# Side-chain swaps in a minibinder against a Rhodospirillales proteophosphoglycan

Our target was a proteophosphoglycan from Rhodospirillales: MKSSGQAARHQGRPAKKAPQDCGDLGLRIDRGGGWFYHGSPIDRKEMVCLFAGMLRRHDDGSYWLETEDETGTIEVDDVPFLAVELFTFSCGRDQVVSFRTNVDELVTVDDDHPLRVAECPDTGEPLPYVYLRDGLEARLARPVYYELVARGVEEKVGGDDLYGVWSSGIFFPLGRLSDSD

The starting minibinder was: MTEEDAKEIVRKGKELLKSDPKSKKYKRLASKLAVELVAEGFLEPQFSNAKKMNESYMEILVKVVIEMLE

Structure prediction before any mutation:
Amino acid sequence: MKSSGQAARHQGRPAKKAPQDCGDLGLRIDRGGGWFYHGSPIDRKEMVCLFAGMLRRHDDGSYWLETEDETGTIEVDDVPFLAVELFTFSCGRDQVVSFRTNVDELVTVDDDHPLRVAECPDTGEPLPYVYLRDGLEARLARPVYYELVARGVEEKVGGDDLYGVWSSGIFFPLGRLSDSD
Amino acid sequence: MTEEDAKEIVRKGKELLKSDPKSKKYKRLASKLAVELVAEGFLEPQFSNAKKMNESYMEILVKVVIEMLE
């Protein structure tokens, strides 16, 4: 019904079948999960949580906010979310690890939401991440990472001595054991 | 913010989103909303000039504010 009457069309917004690409929105998410509009912080958490619900990652690795009518790119310095709280349930191989993010999403570490540890290319420092959804990840805040490491165990995997955590019946490596200590 | 103020922001926001972005009505609504959004802390004062704000950001912000207030 693209022309449901010429008079009605010139008084209103035309119908859209797909979100319109609007280019760079001026938004940025920094390494700490902070949101900025042209360098000014967006401090209302409820706003940040709602923006986060619009967040999508495209196949080329770019980040977008998408609504029914609009889509546009945003800058993300690393990953868009930060895991700020750790929860554990049970122990040993029956342990379940979950995180709460800075946008109050909860995630349980399992085969759909894997934990991974990358290395910082400049420093060699471990960069731990958990997968949330739709190509979106959270980095573990440093205190959360240390707390997670404290709950780790040694396992042999394919002849290697690895340090990691059990969650949901799966062993997630955090690093290699380099010393006898 | 009063309940009446919130209802007016929502009403203007919904009306903005239905309006042709090139129209005088849209520009007037956007200017009034930018001032109100600054007053209520949804937008920093340096971005109160709706003519200079990214149109898509303004519309996304308005959608977010409607969700918060409804």

Every structure and binding outcome here came from computer prediction, and none was measured.

## F42L

Let's begin with F42L, which ranked lower than the starting design, our initial baseline. From a binder loop, Phe42 lay against the target's Arg44 and Met47, whereas the smaller leucine reached only Met47. A hydrogen bond from binder Asn54 to the backbone of target Asp24 also disappeared. The broad ring probably spanned the two long side chains better, and Phe42 stayed.

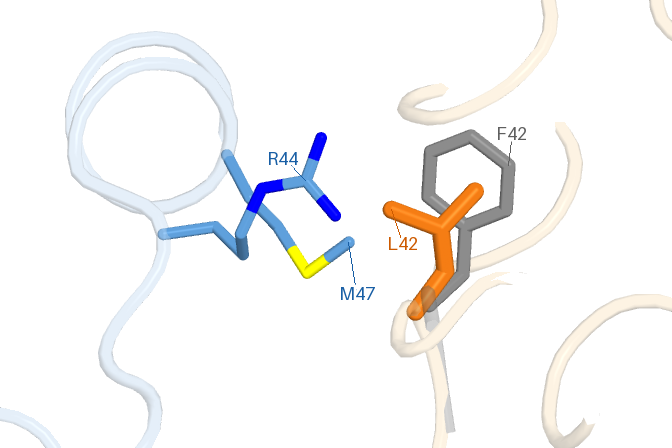
F42L beside target Arg44 and Met47, with the old side chain gray, the new one orange and target residues blue. Here and below, any dashes link polar atoms that lie close in one sampled model; the text goes by what most predictions agree on, which may be fewer bonds.

## K63Y

The K63Y swap was expected to hurt. Lys63, on the binder's third helix, packed against and hydrogen-bonded to target Thr67 and formed a salt bridge with target Asp69. The tyrosine variant could not be placed reliably, plausibly because this acidic target loop had lost a positive partner.

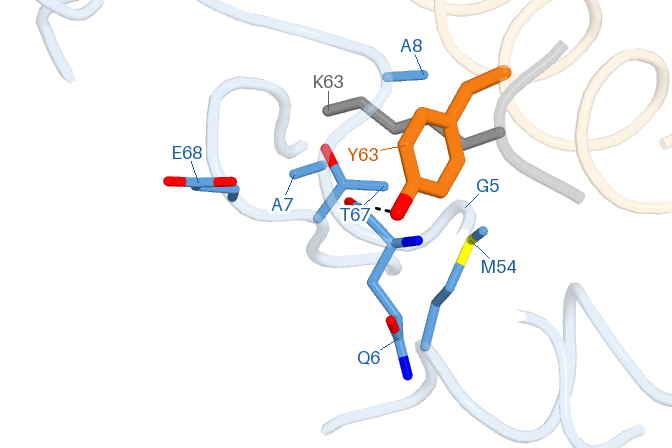
K63Y, shown with target residues including Met54, Thr67 and Glu68.

## E44K

E44K was computed to be strongly unfavorable. The binder's loop residue Glu44 only grazed target Ser40 and Pro41, yet reversing its charge left the binding arrangement uncertain. Such faint contacts did not explain so large a penalty.

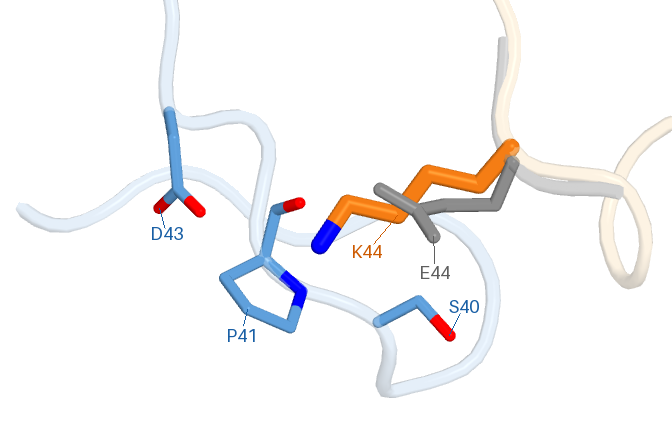
E44K laid onto the baseline's pose, near target Ser40, Pro41 and Asp43.

## P21I

With P21I, the ranking hardly moved. Pro21, in a binder loop, just brushed target Arg13, and isoleucine made no lasting contact. Neither seemed to contribute much, and the baseline kept its proline.

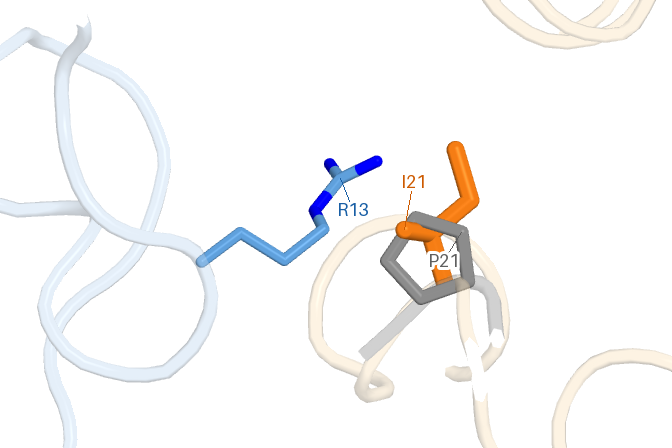
P21I, shown with target Arg13.

## E44F

The E44F variant was expected to be a weaker binder. An aromatic ring replaced the glutamate that skimmed target Ser40 and Pro41, and no dependable complex emerged. Taken with the lysine result, this suggested that the negative charge itself might matter.

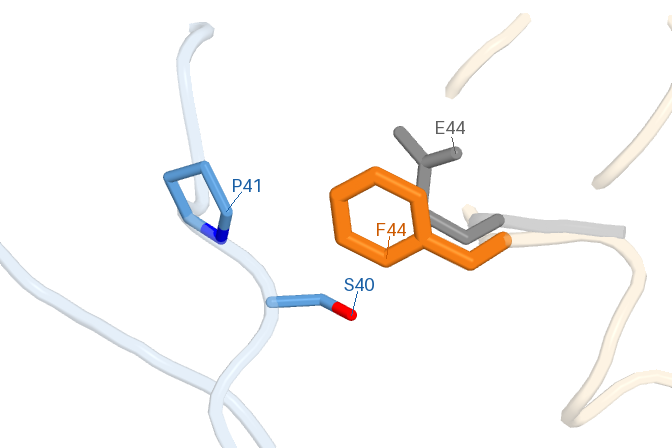
E44F alongside target Ser40 and Pro41.

## I60W

I60W ranked about level with the baseline. On the binder's third helix, Ile60 rested on the target's hydrophobic Leu25, Phe51 and Met54. Tryptophan gave up Phe51, kept the other two, and reached target Leu65, Glu66, Thr67, Glu70 and Thr71.

Meanwhile, binder Met53 gained packing against target Tyr37, and binder Val64 lost touch with target Met54. Gains and losses may have canceled, so a wider footprint brought no clear benefit. Ile60 remained.

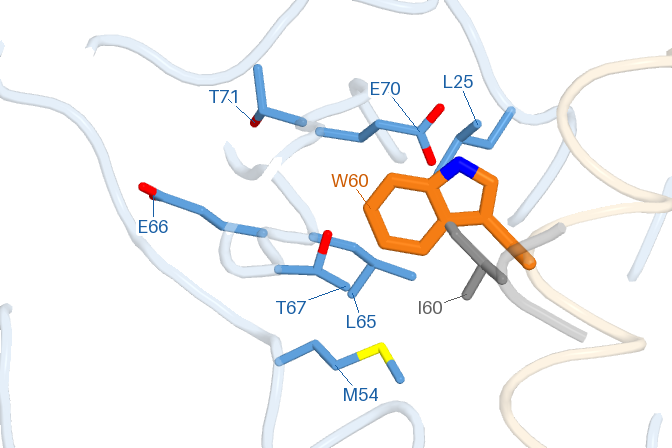
I60W among target Leu25, Met54, Leu65, Glu66, Thr67, Glu70 and Thr71.

## M53Y

M53Y ranked far lower. Met53, in a binder loop, made only glancing contact with target Tyr37, and the tyrosine variant had no trustworthy placement. A rigid, bulky ring may have been hard to fit here, although the contacts did not establish that.

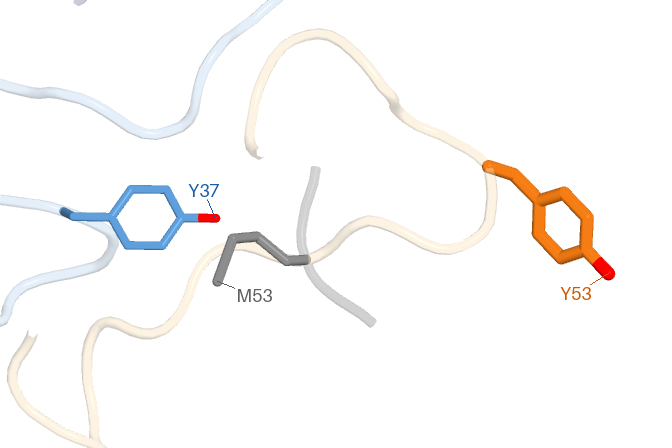
M53Y overlaid on the baseline's pose, next to target Tyr37.

## L61Y

L61Y was expected to hurt badly. Leu61, on the binder's third helix, lightly touched target Met47 and Phe51; with tyrosine, the binder's position became uncertain. Light contact need not mean spare room, and a larger side chain with a polar tip may have suited this hydrophobic spot poorly.

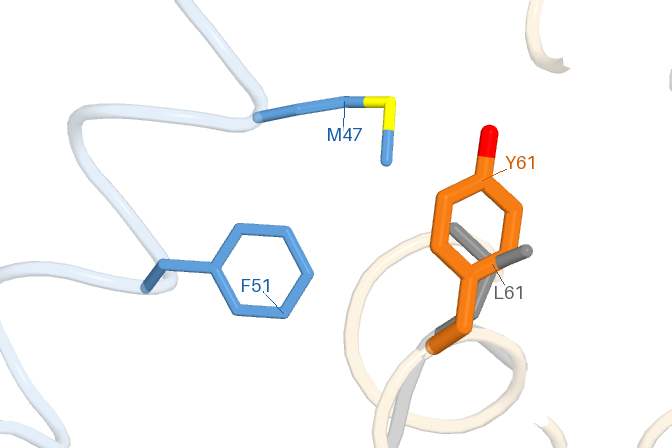
L61Y, shown with target Met47 and Phe51.

## D20I

The D20I variant was expected to be a much weaker binder. Asp20 sat in a binder loop without any persistent target contact, yet the isoleucine variant could not be positioned with confidence. The interface offered no explanation, though aspartate often stabilizes turns and may have shaped this loop.

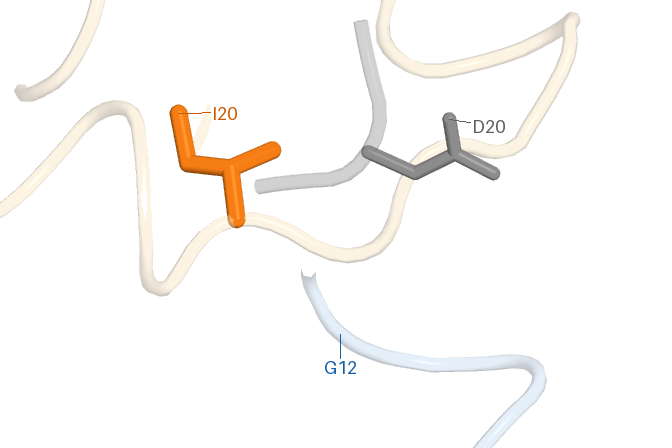
D20I superimposed on the baseline's pose, with target Gly12.

## M53V

M53V ranked higher and became the new baseline. Valine, like methionine, only brushed target Tyr37, and binder Asn54 lost its hydrogen bond to the backbone of target Asp24, so the contacts did not account for the gain. Recalling the tyrosine result, we might infer that this loop position preferred a compact side chain.

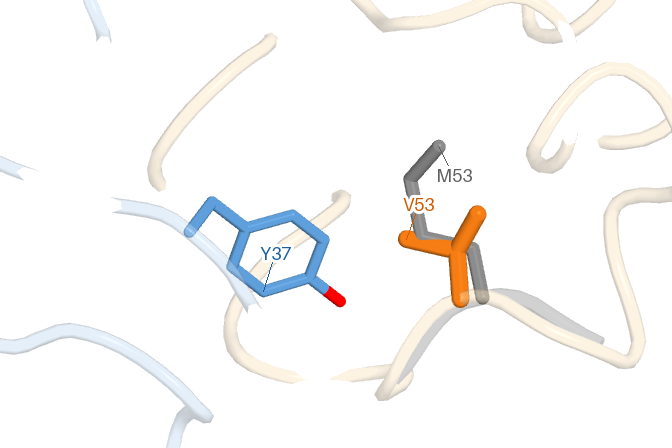
M53V next to target Tyr37.

## S56T

Added to M53V, S56T was computed to be strongly favorable and was carried forward. Ser56, on the binder's third helix, had touched target Cys22 and hydrogen-bonded to target Glu70. Threonine instead packed against the target's Leu25 and Glu70.

Elsewhere, binder Lys63 gained packing and a salt bridge with that same glutamate, while binder Pro21 lost contact with target Arg13. Threonine's extra methyl group probably improved the hydrophobic fit, and the new charge pair may have added to the benefit.

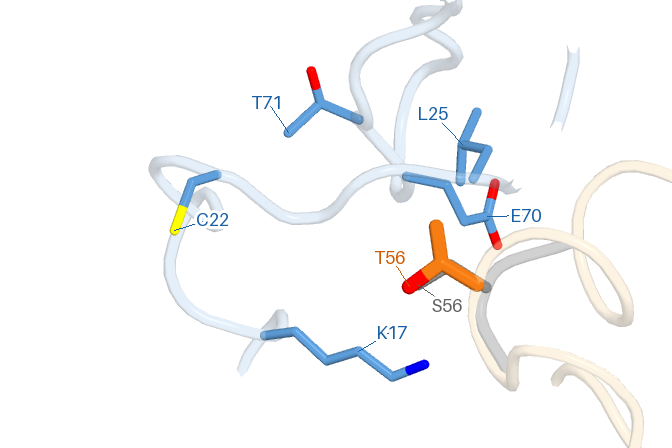
S56T with target residues including Cys22, Leu25 and Glu70.

## E44Y

E44Y ranked far below the updated baseline. There, binder Glu44 leaned on target Ser40. Tyrosine kept that contact and added target Tyr37, but the backbone hydrogen bond linking binder Asn54 to Tyr37 vanished. That loss may have contributed, although removal of the carboxylate was what the lysine, phenylalanine and tyrosine swaps had in common.

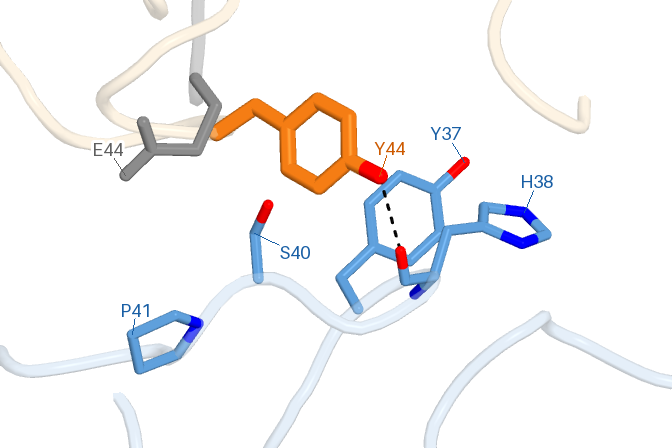
E44Y near target Tyr37, His38, Ser40 and Pro41.

## D20W

D20W was computed to be highly unfavorable. In this baseline, binder Asp20 rested against target Pro14, while the tryptophan variant yielded no reliable arrangement. Two differently shaped hydrophobic residues had now fared poorly here, consistent with a loop that preferred something small and polar.

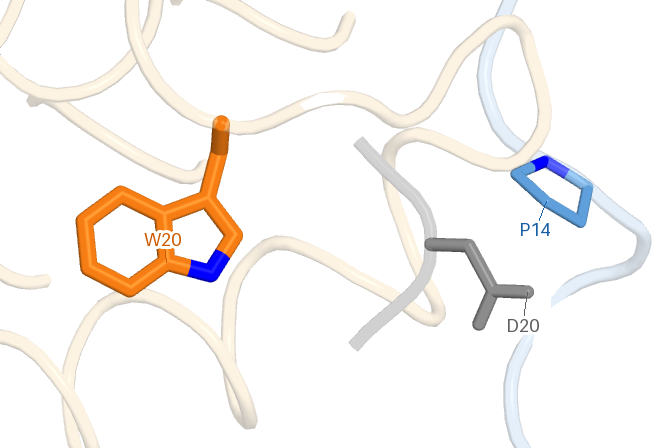
D20W laid onto the baseline's pose, beside target Pro14.

## E59R

E59R was expected to help, and it joined the baseline. Glu59, on the binder's third helix, had formed a salt bridge with target Arg13, but it also pressed against the negatively charged target Glu70. Arginine gave up the Arg13 pairing, kept the packing against Glu70 and formed a salt bridge there. Turning repulsion into attraction apparently outweighed the lost bridge.

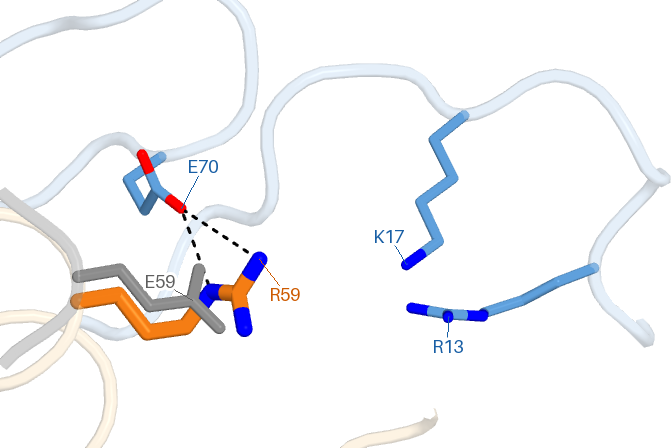
E59R with target Arg13, Lys17 and Glu70.

## Y57F

Y57F was computed to be roughly neutral. At this position on the binder's third helix, both rings nestled against target Leu27, Tyr37 and Phe51. The ring therefore seemed to do the work, with little help from the hydroxyl. The baseline retained Tyr57.

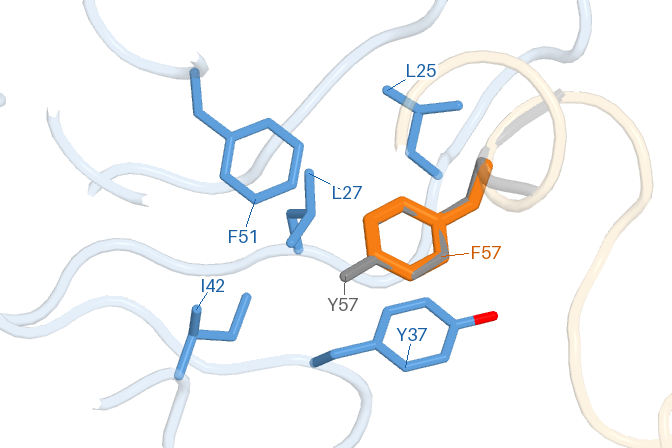
Y57F among target residues including Leu27, Tyr37 and Phe51.

## M53V+S56T+E59R

The best design overall carried M53V+S56T+E59R. It ranked far higher than the start, and its interface was predicted with confidence.

Its sequence was: MTEEDAKEIVRKGKELLKSDPKSKKYKRLASKLAVELVAEGFLEPQFSNAKKVNETYMRILVKVVIEMLE

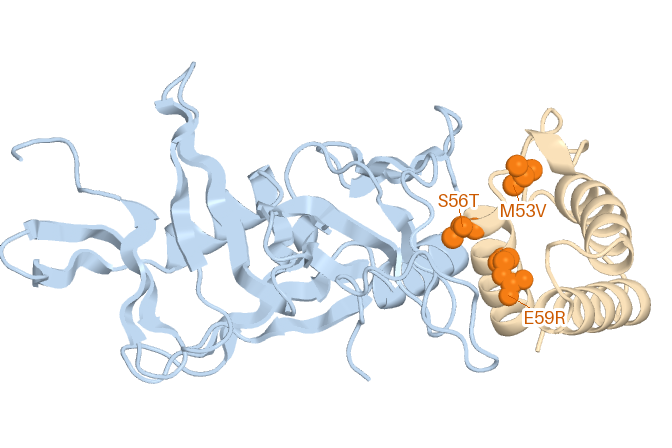
The whole final complex, with the target pale blue, the binder pale orange and the M53V+S56T+E59R side chains as orange spheres.

So what did this target want from a binder? The predictions favored a third helix that covered its hydrophobic surface. That meant threonine at binder position 56 against target Cys22 and Leu25, an aromatic ring at 57 against target Leu27, Tyr37 and Phe51, and nonpolar side chains at 60, 64 and 68 across the target helix bearing Met47, Leu50, Phe51 and Met54. Alongside these, they favored positive charges at binder positions 59 and 63, facing the target's acidic Asp69 and Glu70.

In the binder's loops, the preferred design held Phe42 against target Arg44 and Met47, Phe47 against target Tyr37 and His38, and a compact valine at 53. The predictions argued against trimming binder Phe42 to leucine, placing tyrosine at 53, 61 or 63, or trading the binder's Asp20 and Glu44 for bulkier, nonacidic residues, however little those two touched the target.